Side chains at the interface of a minibinder and LptC

The target was LptC from Anditalea andensis, a periplasmic protein of the ABC transporter system that exports lipopolysaccharide. The site combined a face of beta strands, the adjoining loops and a helical stretch, and the binder was a helical miniprotein of 72 residues.

Target sequence: MLFIATAVLVSCESGEDELLKNPVQIDNYFPLSQFIDRQIGLLDGRKIGKEININGEKQHLEQVLNVQDWREEFDWLIQSDINKASLAQSYHTEEQGNRIAHTLKSGEQGTLQQMEILYEGDQVKEINIISSRKNTFYQSKAIGRLTVSGDGLIDFYSLESIQKVWFLEPNNLIVNSRVHD

Starting binder sequence: MRYKDLSEEEKEDMKRRKERIVAILRKNGLTKEADDLKEFYDDIVYNGAKGFNMPERFIKVLEKFEKKYKNE

Folding the sequences together gives this model.
Amino acid sequence: MLFIATAVLVSCESGEDELLKNPVQIDNYFPLSQFIDRQIGLLDGRKIGKEININGEKQHLEQVLNVQDWREEFDWLIQSDINKASLAQSYHTEEQGNRIAHTLKSGEQGTLQQMEILYEGDQVKEINIISSRKNTFYQSKAIGRLTVSGDGLIDFYSLESIQKVWFLEPNNLIVNSRVHD
Amino acid sequence: MRYKDLSEEEKEDMKRRKERIVAILRKNGLTKEADDLKEFYDDIVYNGAKGFNMPERFIKVLEKFEKKYKNE
Repeated sequence: MLFIATAVLVSCESGEDELLKNPVQIDNYFPLSQFIDRQIGLLDGRKIGKEININGEKQHLEQVLNVQDWREEFDWLIQSDINKASLAQSYHTEEQGNRIAHTLKSGEQGTLQQMEILYEGDQVKEINIISSRKNTFYQSKAIGRLTVSGDGLIDFYSLESIQKVWFLEPNNLIVNSRVHD
Repeated sequence: MRYKDLSEEEKEDMKRRKERIVAILRKNGLTKEADDLKEFYDDIVYNGAKGFNMPERFIKVLEKFEKKYKNE
């Protein structure tokens, strides 16, 4: 009985090979969008207490968020992922103890100015983000922070955003959110 | 108000008005202003939650140009 060995041209399938075949996404920096995607799935149905301050006017609300709500809530974090081919060489990485930071190189263009990740062991404990954009019509600066509980879930996040549009008055937003249950 | 809070009609109206003004700016040799206006629009639509009240503020920028180029 003759065994027909299938001559399979086995491409070396590795994570590196798949990244090279998808030039839009790279793996140079902290995988922020992947981290947030995992969090969204785990946070489904969780309740938040939110304090919103718009130009000095404060309000508080509580709400239960589903996956779609969390994706919208964390859109600013997802958009802060810098693993894009156009940014492959735009950031320098500093690693010091339990801290990793990606900082925009001098002379480079990018909205994200700095991403800082604080670890405890192998676990993310805190992420800090500074973003800035400026052109003829507007200036935007945002400072984001999130923390992770011992269970590995985001338990707090904040966004402070300052926006100035050409001839209009500045607009200031501060949001602080705590995740419960 | 955020971009996601707009109706589909309001989103399409903002897009059409942006395209018209960008085209006028390019036609008049104001390429940087055209690119910057498009970048502002793109930030509102595609680049996250940084745009609290930004659609309304962007519309005011468009209106300023629409008054300037009323007969074009």

All structures here were computed, and the effects on binding are estimates from those models that have not been tested by experiment.

In the starting model, L37 and F40 on the binder's second helix and V61 and F65 on its third gathered around target F137. The third helix also lay against target W166, F167 and L168. Binder E39 and D43 formed salt bridges with target R133, while the loop between the two helices made backbone hydrogen bonds to target Q163 and N171. Every substitution below was made in the binder, and each variant was compared with the current lead, the best design up to that point.

F52Y was predicted to be helpful. In the connecting loop, phenylalanine had rested on target I54 and made a backbone hydrogen bond to target N171. Tyrosine kept both contacts, reached target I52, L173 and V175, and formed a hydrogen bond with target K50. It probably suited this spot because its ring could cover hydrophobic strand residues while its hydroxyl met a polar partner. This variant became the current lead.

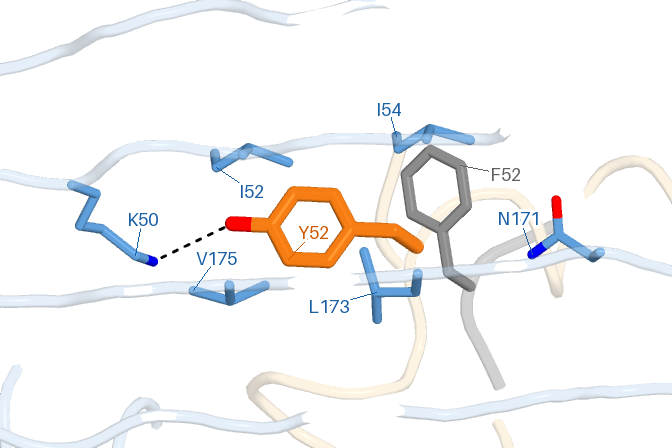
F52Y beside target K50, I52, I54, L173 and V175, with the old side chain in gray, the new one in orange and target residues in blue. The close-ups each come from a single predicted structure, whose polar contacts are dashed; the description keeps to bonds found in a majority of the models.

With E33V+V61W, the modelled interface deteriorated sharply. Valine at 33, in the second helix, kept the contact with target F137 and added T136. Tryptophan at 61 exchanged target W166 for F137, V165 and F167, while binder Y52 lost its contact with target I54 and its bond to N171. The bulky indole may have shifted the binder, although neither substitution was tested alone.

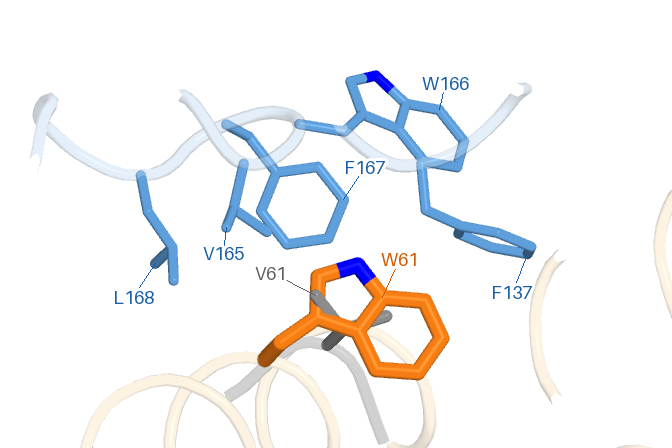
V61W among target F137, V165, W166, F167 and L168.

Y46H+V61F was predicted to be harmless but brought no gain, so it was not kept. Tyrosine at 46, in the second helix, had only grazed target D75 and Q79, whereas histidine lay against both and hydrogen-bonded to D75. Phenylalanine at 61 retained target W166 and added F137, V165 and F167. Losses nearby may have offset these additions, since binder R57 left target V165 and binder K64 left target W166.

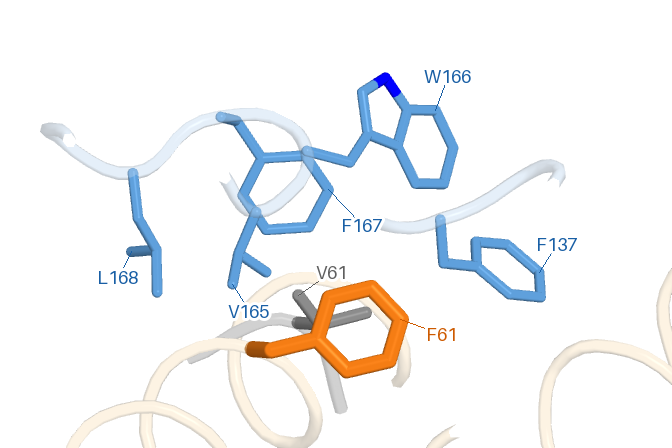
V61F with target F137, V165, W166, F167 and L168.

K50L left the modelled interface about as good as before and was set aside. The binder's loop lysine had leaned on target W76 and L159, with a backbone hydrogen bond to target Q163. Leucine preserved all of this and also touched target A142, suggesting that the lysine served through its backbone and hydrocarbon stem more than its charge.

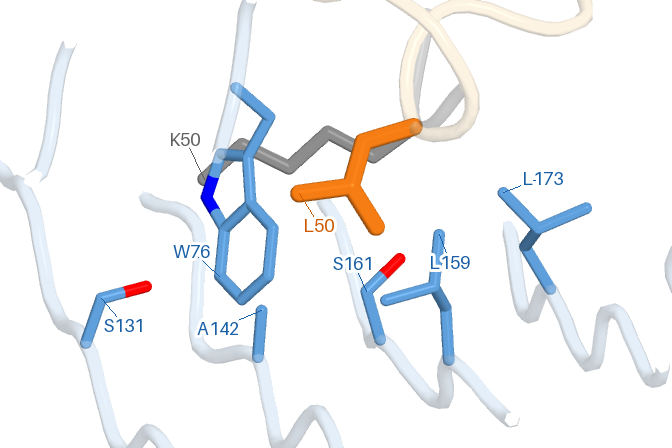
Binder K50L near target W76, A142 and L159.

K64R was likewise predicted to be harmless, and the current lead stayed. Lysine and arginine at this third-helix position both lay against target W166 and F167. Each is long and positively charged, so they could plausibly cover aromatic rings in much the same way.

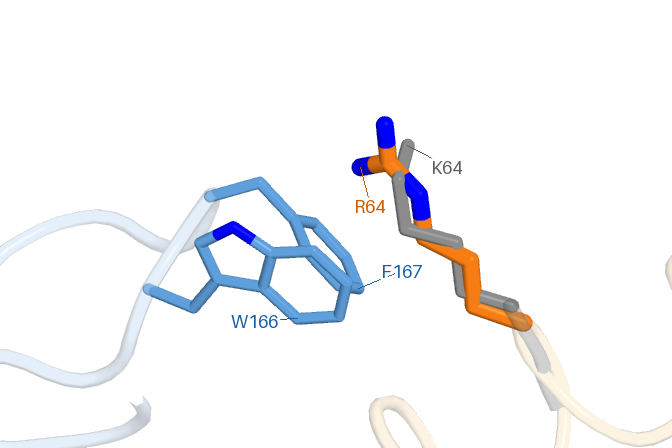
K64R next to target W166 and F167.

R2E+L37D was predicted to be very harmful. Binder R2, in the N-terminal loop, had formed a salt bridge with target E73 while sitting near the like charge of target K50, and binder L37 had touched target F137. The variant could not be placed reliably on the target, so its contacts were unknown. Glutamate near an acidic helix and aspartate against an aromatic ring were both plausible causes.

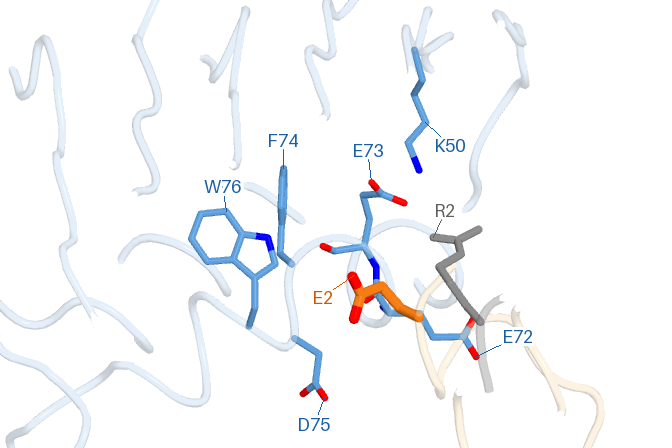
R2E, with the variant laid onto the current lead's pose, near target K50, E72, E73 and D75.

The modelled interface also deteriorated greatly with L37D+M54F. Leucine had contacted target F137 and methionine, in the third helix, target Q163, but again no trustworthy arrangement of the complex emerged. The recurrence of L37D cast suspicion on placing a charge in a hydrophobic cluster, where it would have to shed water. A contribution from M54F could not be excluded.

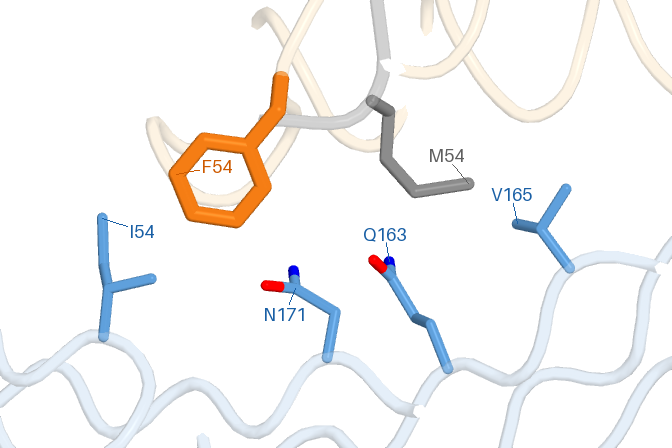
M54F, with the variant superimposed on the current lead's pose, beside target I54, Q163, V165 and N171.

For F40V+M54I, the predicted harm was large. Binder F40 had spanned target F137, Y138 and V165, but valine reached only Y138, and binder D43 lost its hydrogen bond and packing with that tyrosine. Isoleucine at 54 touched target Q163 as methionine had. The missing ring was the more visible explanation, though this pair alone could not apportion the effect.

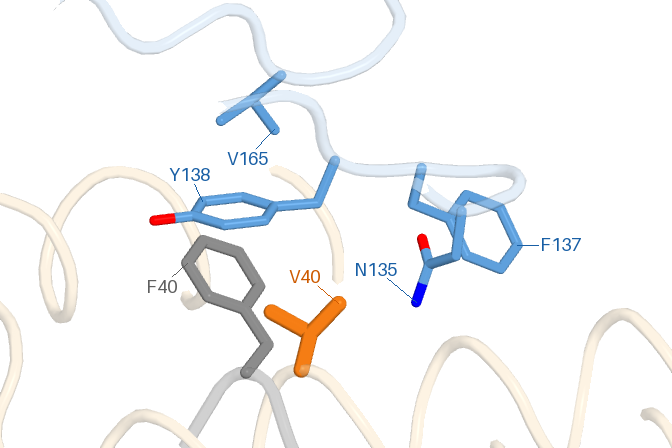
F40V facing target N135, F137, Y138 and V165.

E39Y+Y52K was predicted to be harmful. Tyrosine at 39 still lay against target R133, but gave up glutamate's salt bridge to it and the hydrogen bond to target N135. Lysine at 52 merely brushed target Q163 and N171, leaving the hydrophobic strand patch that tyrosine had covered. Either loss could have mattered.

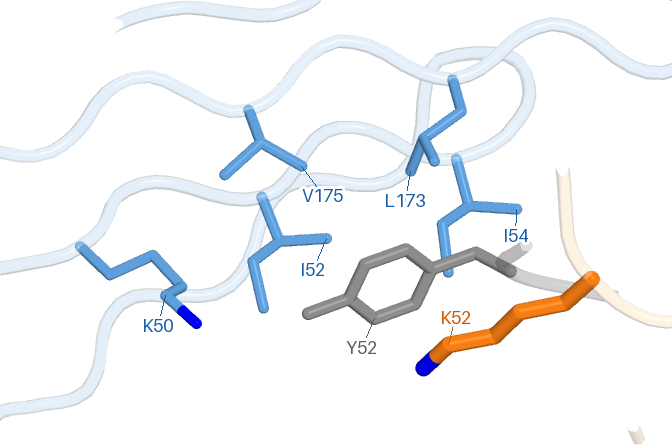
Y52K with target K50, I52, I54, L173 and V175.

F65V made no appreciable difference to the prediction and was not carried forward. Valine kept phenylalanine's contacts with target F137 and W166, and binder V61 now touched F137 as well, so a ring seemed unnecessary at 65. The salt bridge from binder D43 to target R133 disappeared without an evident net cost.

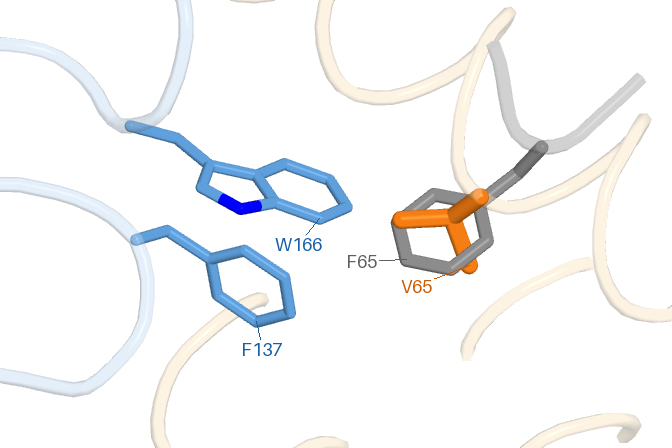
F65V beside target F137 and W166.

V61A made the modelled interface deteriorate severely. Valine had rested against target W166, whereas alanine touched F167 instead. That modest change did not fully explain so large an effect, but the third helix may have needed more hydrophobic bulk here than a methyl group supplied.

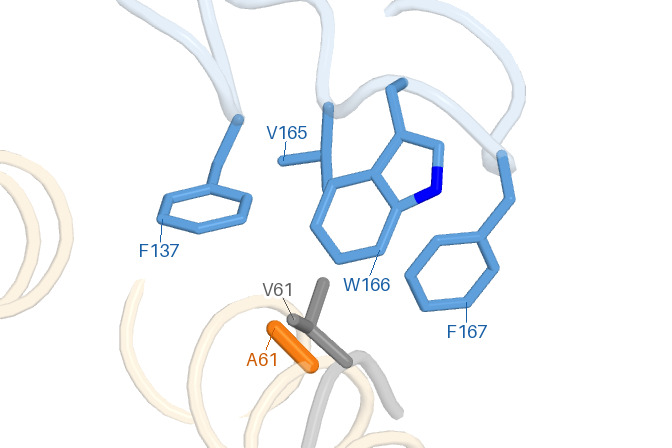
V61A near target F137, V165, W166 and F167.

N53L was predicted to be harmless, without displacing the current lead. The loop asparagine had touched target I54 and hydrogen-bonded to target N171. Leucine kept only the former contact, while binder M54 gained one with target V165. The hydrogen bond therefore appeared dispensable, or easily compensated.

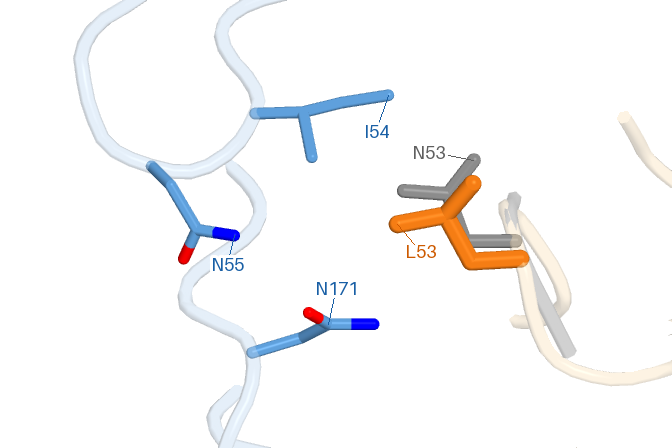
N53L alongside target I54, N55 and N171.

With K50M, the modelled interface held level, and the lysine was retained. Like leucine before it, methionine preserved the contacts with target W76 and L159 and the backbone bond to Q163, and added A142. This supported the inference that binder position 50 needed no charge.

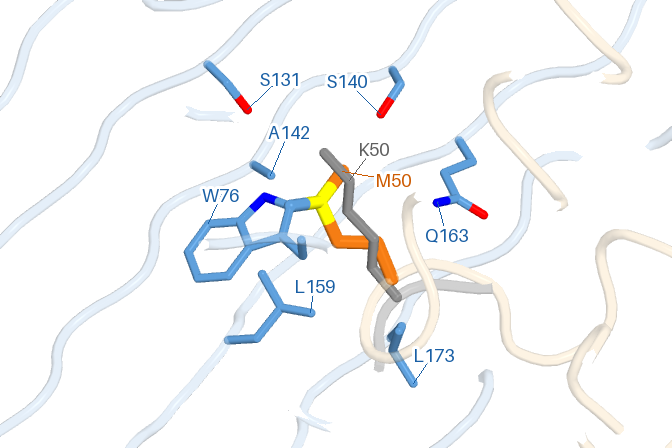
Binder K50M among target W76, A142, L159 and Q163.

Y52W was predicted to be harmful. Tryptophan settled against target S140, L159 and S161, keeping only L173 from tyrosine's partners and losing the hydrogen bonds to target K50 and N171. Binder K50 also lost contact with target L159. The larger ring apparently fitted poorly where tyrosine had sat and intruded on a neighbour's space.

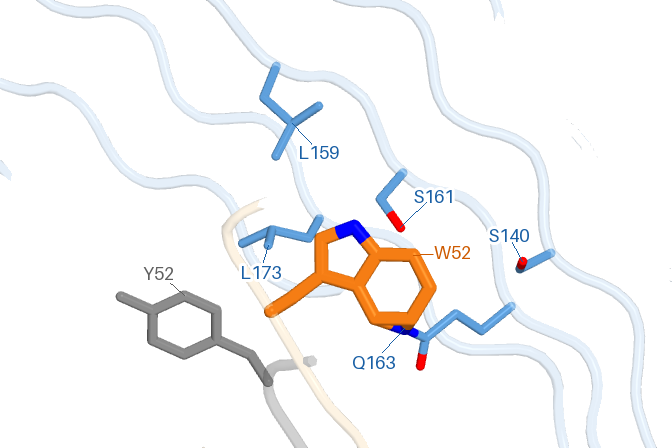
Y52W, with the earlier binder laid onto the new pose, near target S140, L159, S161 and L173.

F40V on its own caused the modelled interface to deteriorate. Valine again kept target Y138 but lost F137 and V165. Binder M54 gained contacts with target Y138 and V165, while binder R57 lost V165 and binder D43 lost its salt bridge to target R133. The ring's reach across the cluster thus seemed important. Because the harm was smaller than with F40V+M54I, the isoleucine had probably added to the damage in that pair.

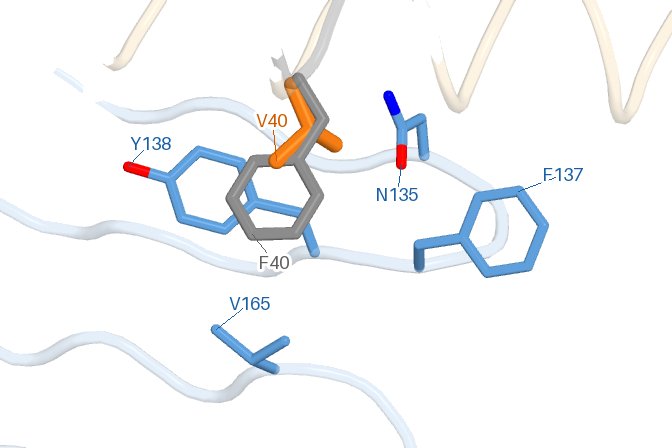
F40V as a single substitution, with target N135, F137, Y138 and V165.

With G48N+R57L, the modelled interface improved. The loop glycine had scarcely reached target E72 and D75, whereas asparagine hydrogen-bonded to D75 through both side chain and backbone. Nearby, binder A49 gained a backbone bond to target D75, binder K50 a hydrogen bond to target S140, and binder N47 a contact with target Q79. In the third helix, leucine kept arginine's contacts with target V165, L168 and N171 but lost its bond to the backbone of target E169. Firmer anchoring of the loop was a plausible reason, as was a nonpolar side chain beside nonpolar partners, but the two could not be separated. Both substitutions were kept.

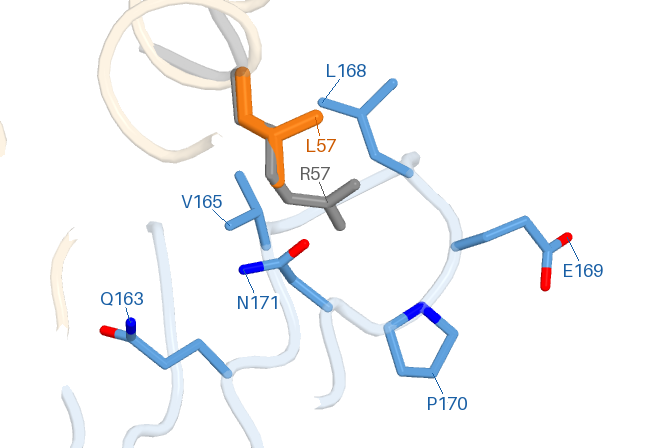
R57L beside target V165, L168, E169 and N171.

The best design overall was therefore G48N+F52Y+R57L, whose interface was modelled with confidence and predicted to be far better than that of the starting binder.

Final binder sequence: MRYKDLSEEEKEDMKRRKERIVAILRKNGLTKEADDLKEFYDDIVYNNAKGYNMPELFIKVLEKFEKKYKNE

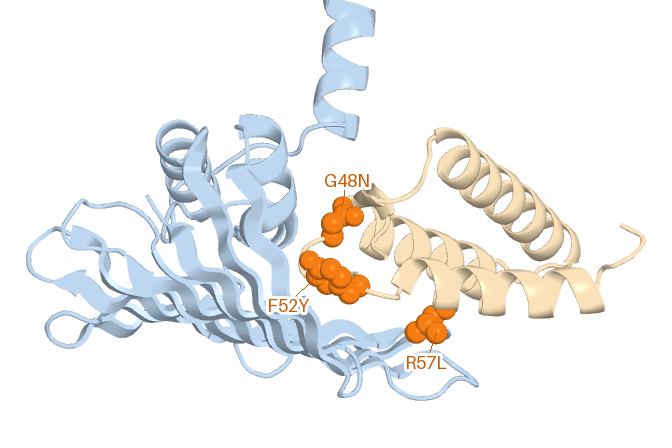
The whole final complex, with the target in pale blue, the binder in pale orange and the side chains of G48N, F52Y and R57L as orange spheres.

Taken together, the predictions favored a binder that covered two hydrophobic regions of LptC and made polar contacts alongside them. On the strand patch of target I52, I54, L173 and V175, they preferred tyrosine at binder position 52 to phenylalanine or tryptophan. Around target F137 and W166, they favored phenylalanine at 40, valine or possibly phenylalanine at 61, and probably a nonpolar residue such as leucine at 37. Asparagine at 48, bonded to target D75, was favored jointly with leucine at 57. There was more freedom at binder position 50, which accepted lysine, leucine or methionine, and at 53, 64 and 65.

The predictions argued against shrinking binder F40 or V61 and against enlarging Y52. On the less certain evidence of paired substitutions, they also discouraged aspartate at 37, tryptophan at 61, isoleucine at 54, lysine at 52, and giving up the salt bridges made by binder R2 and E39.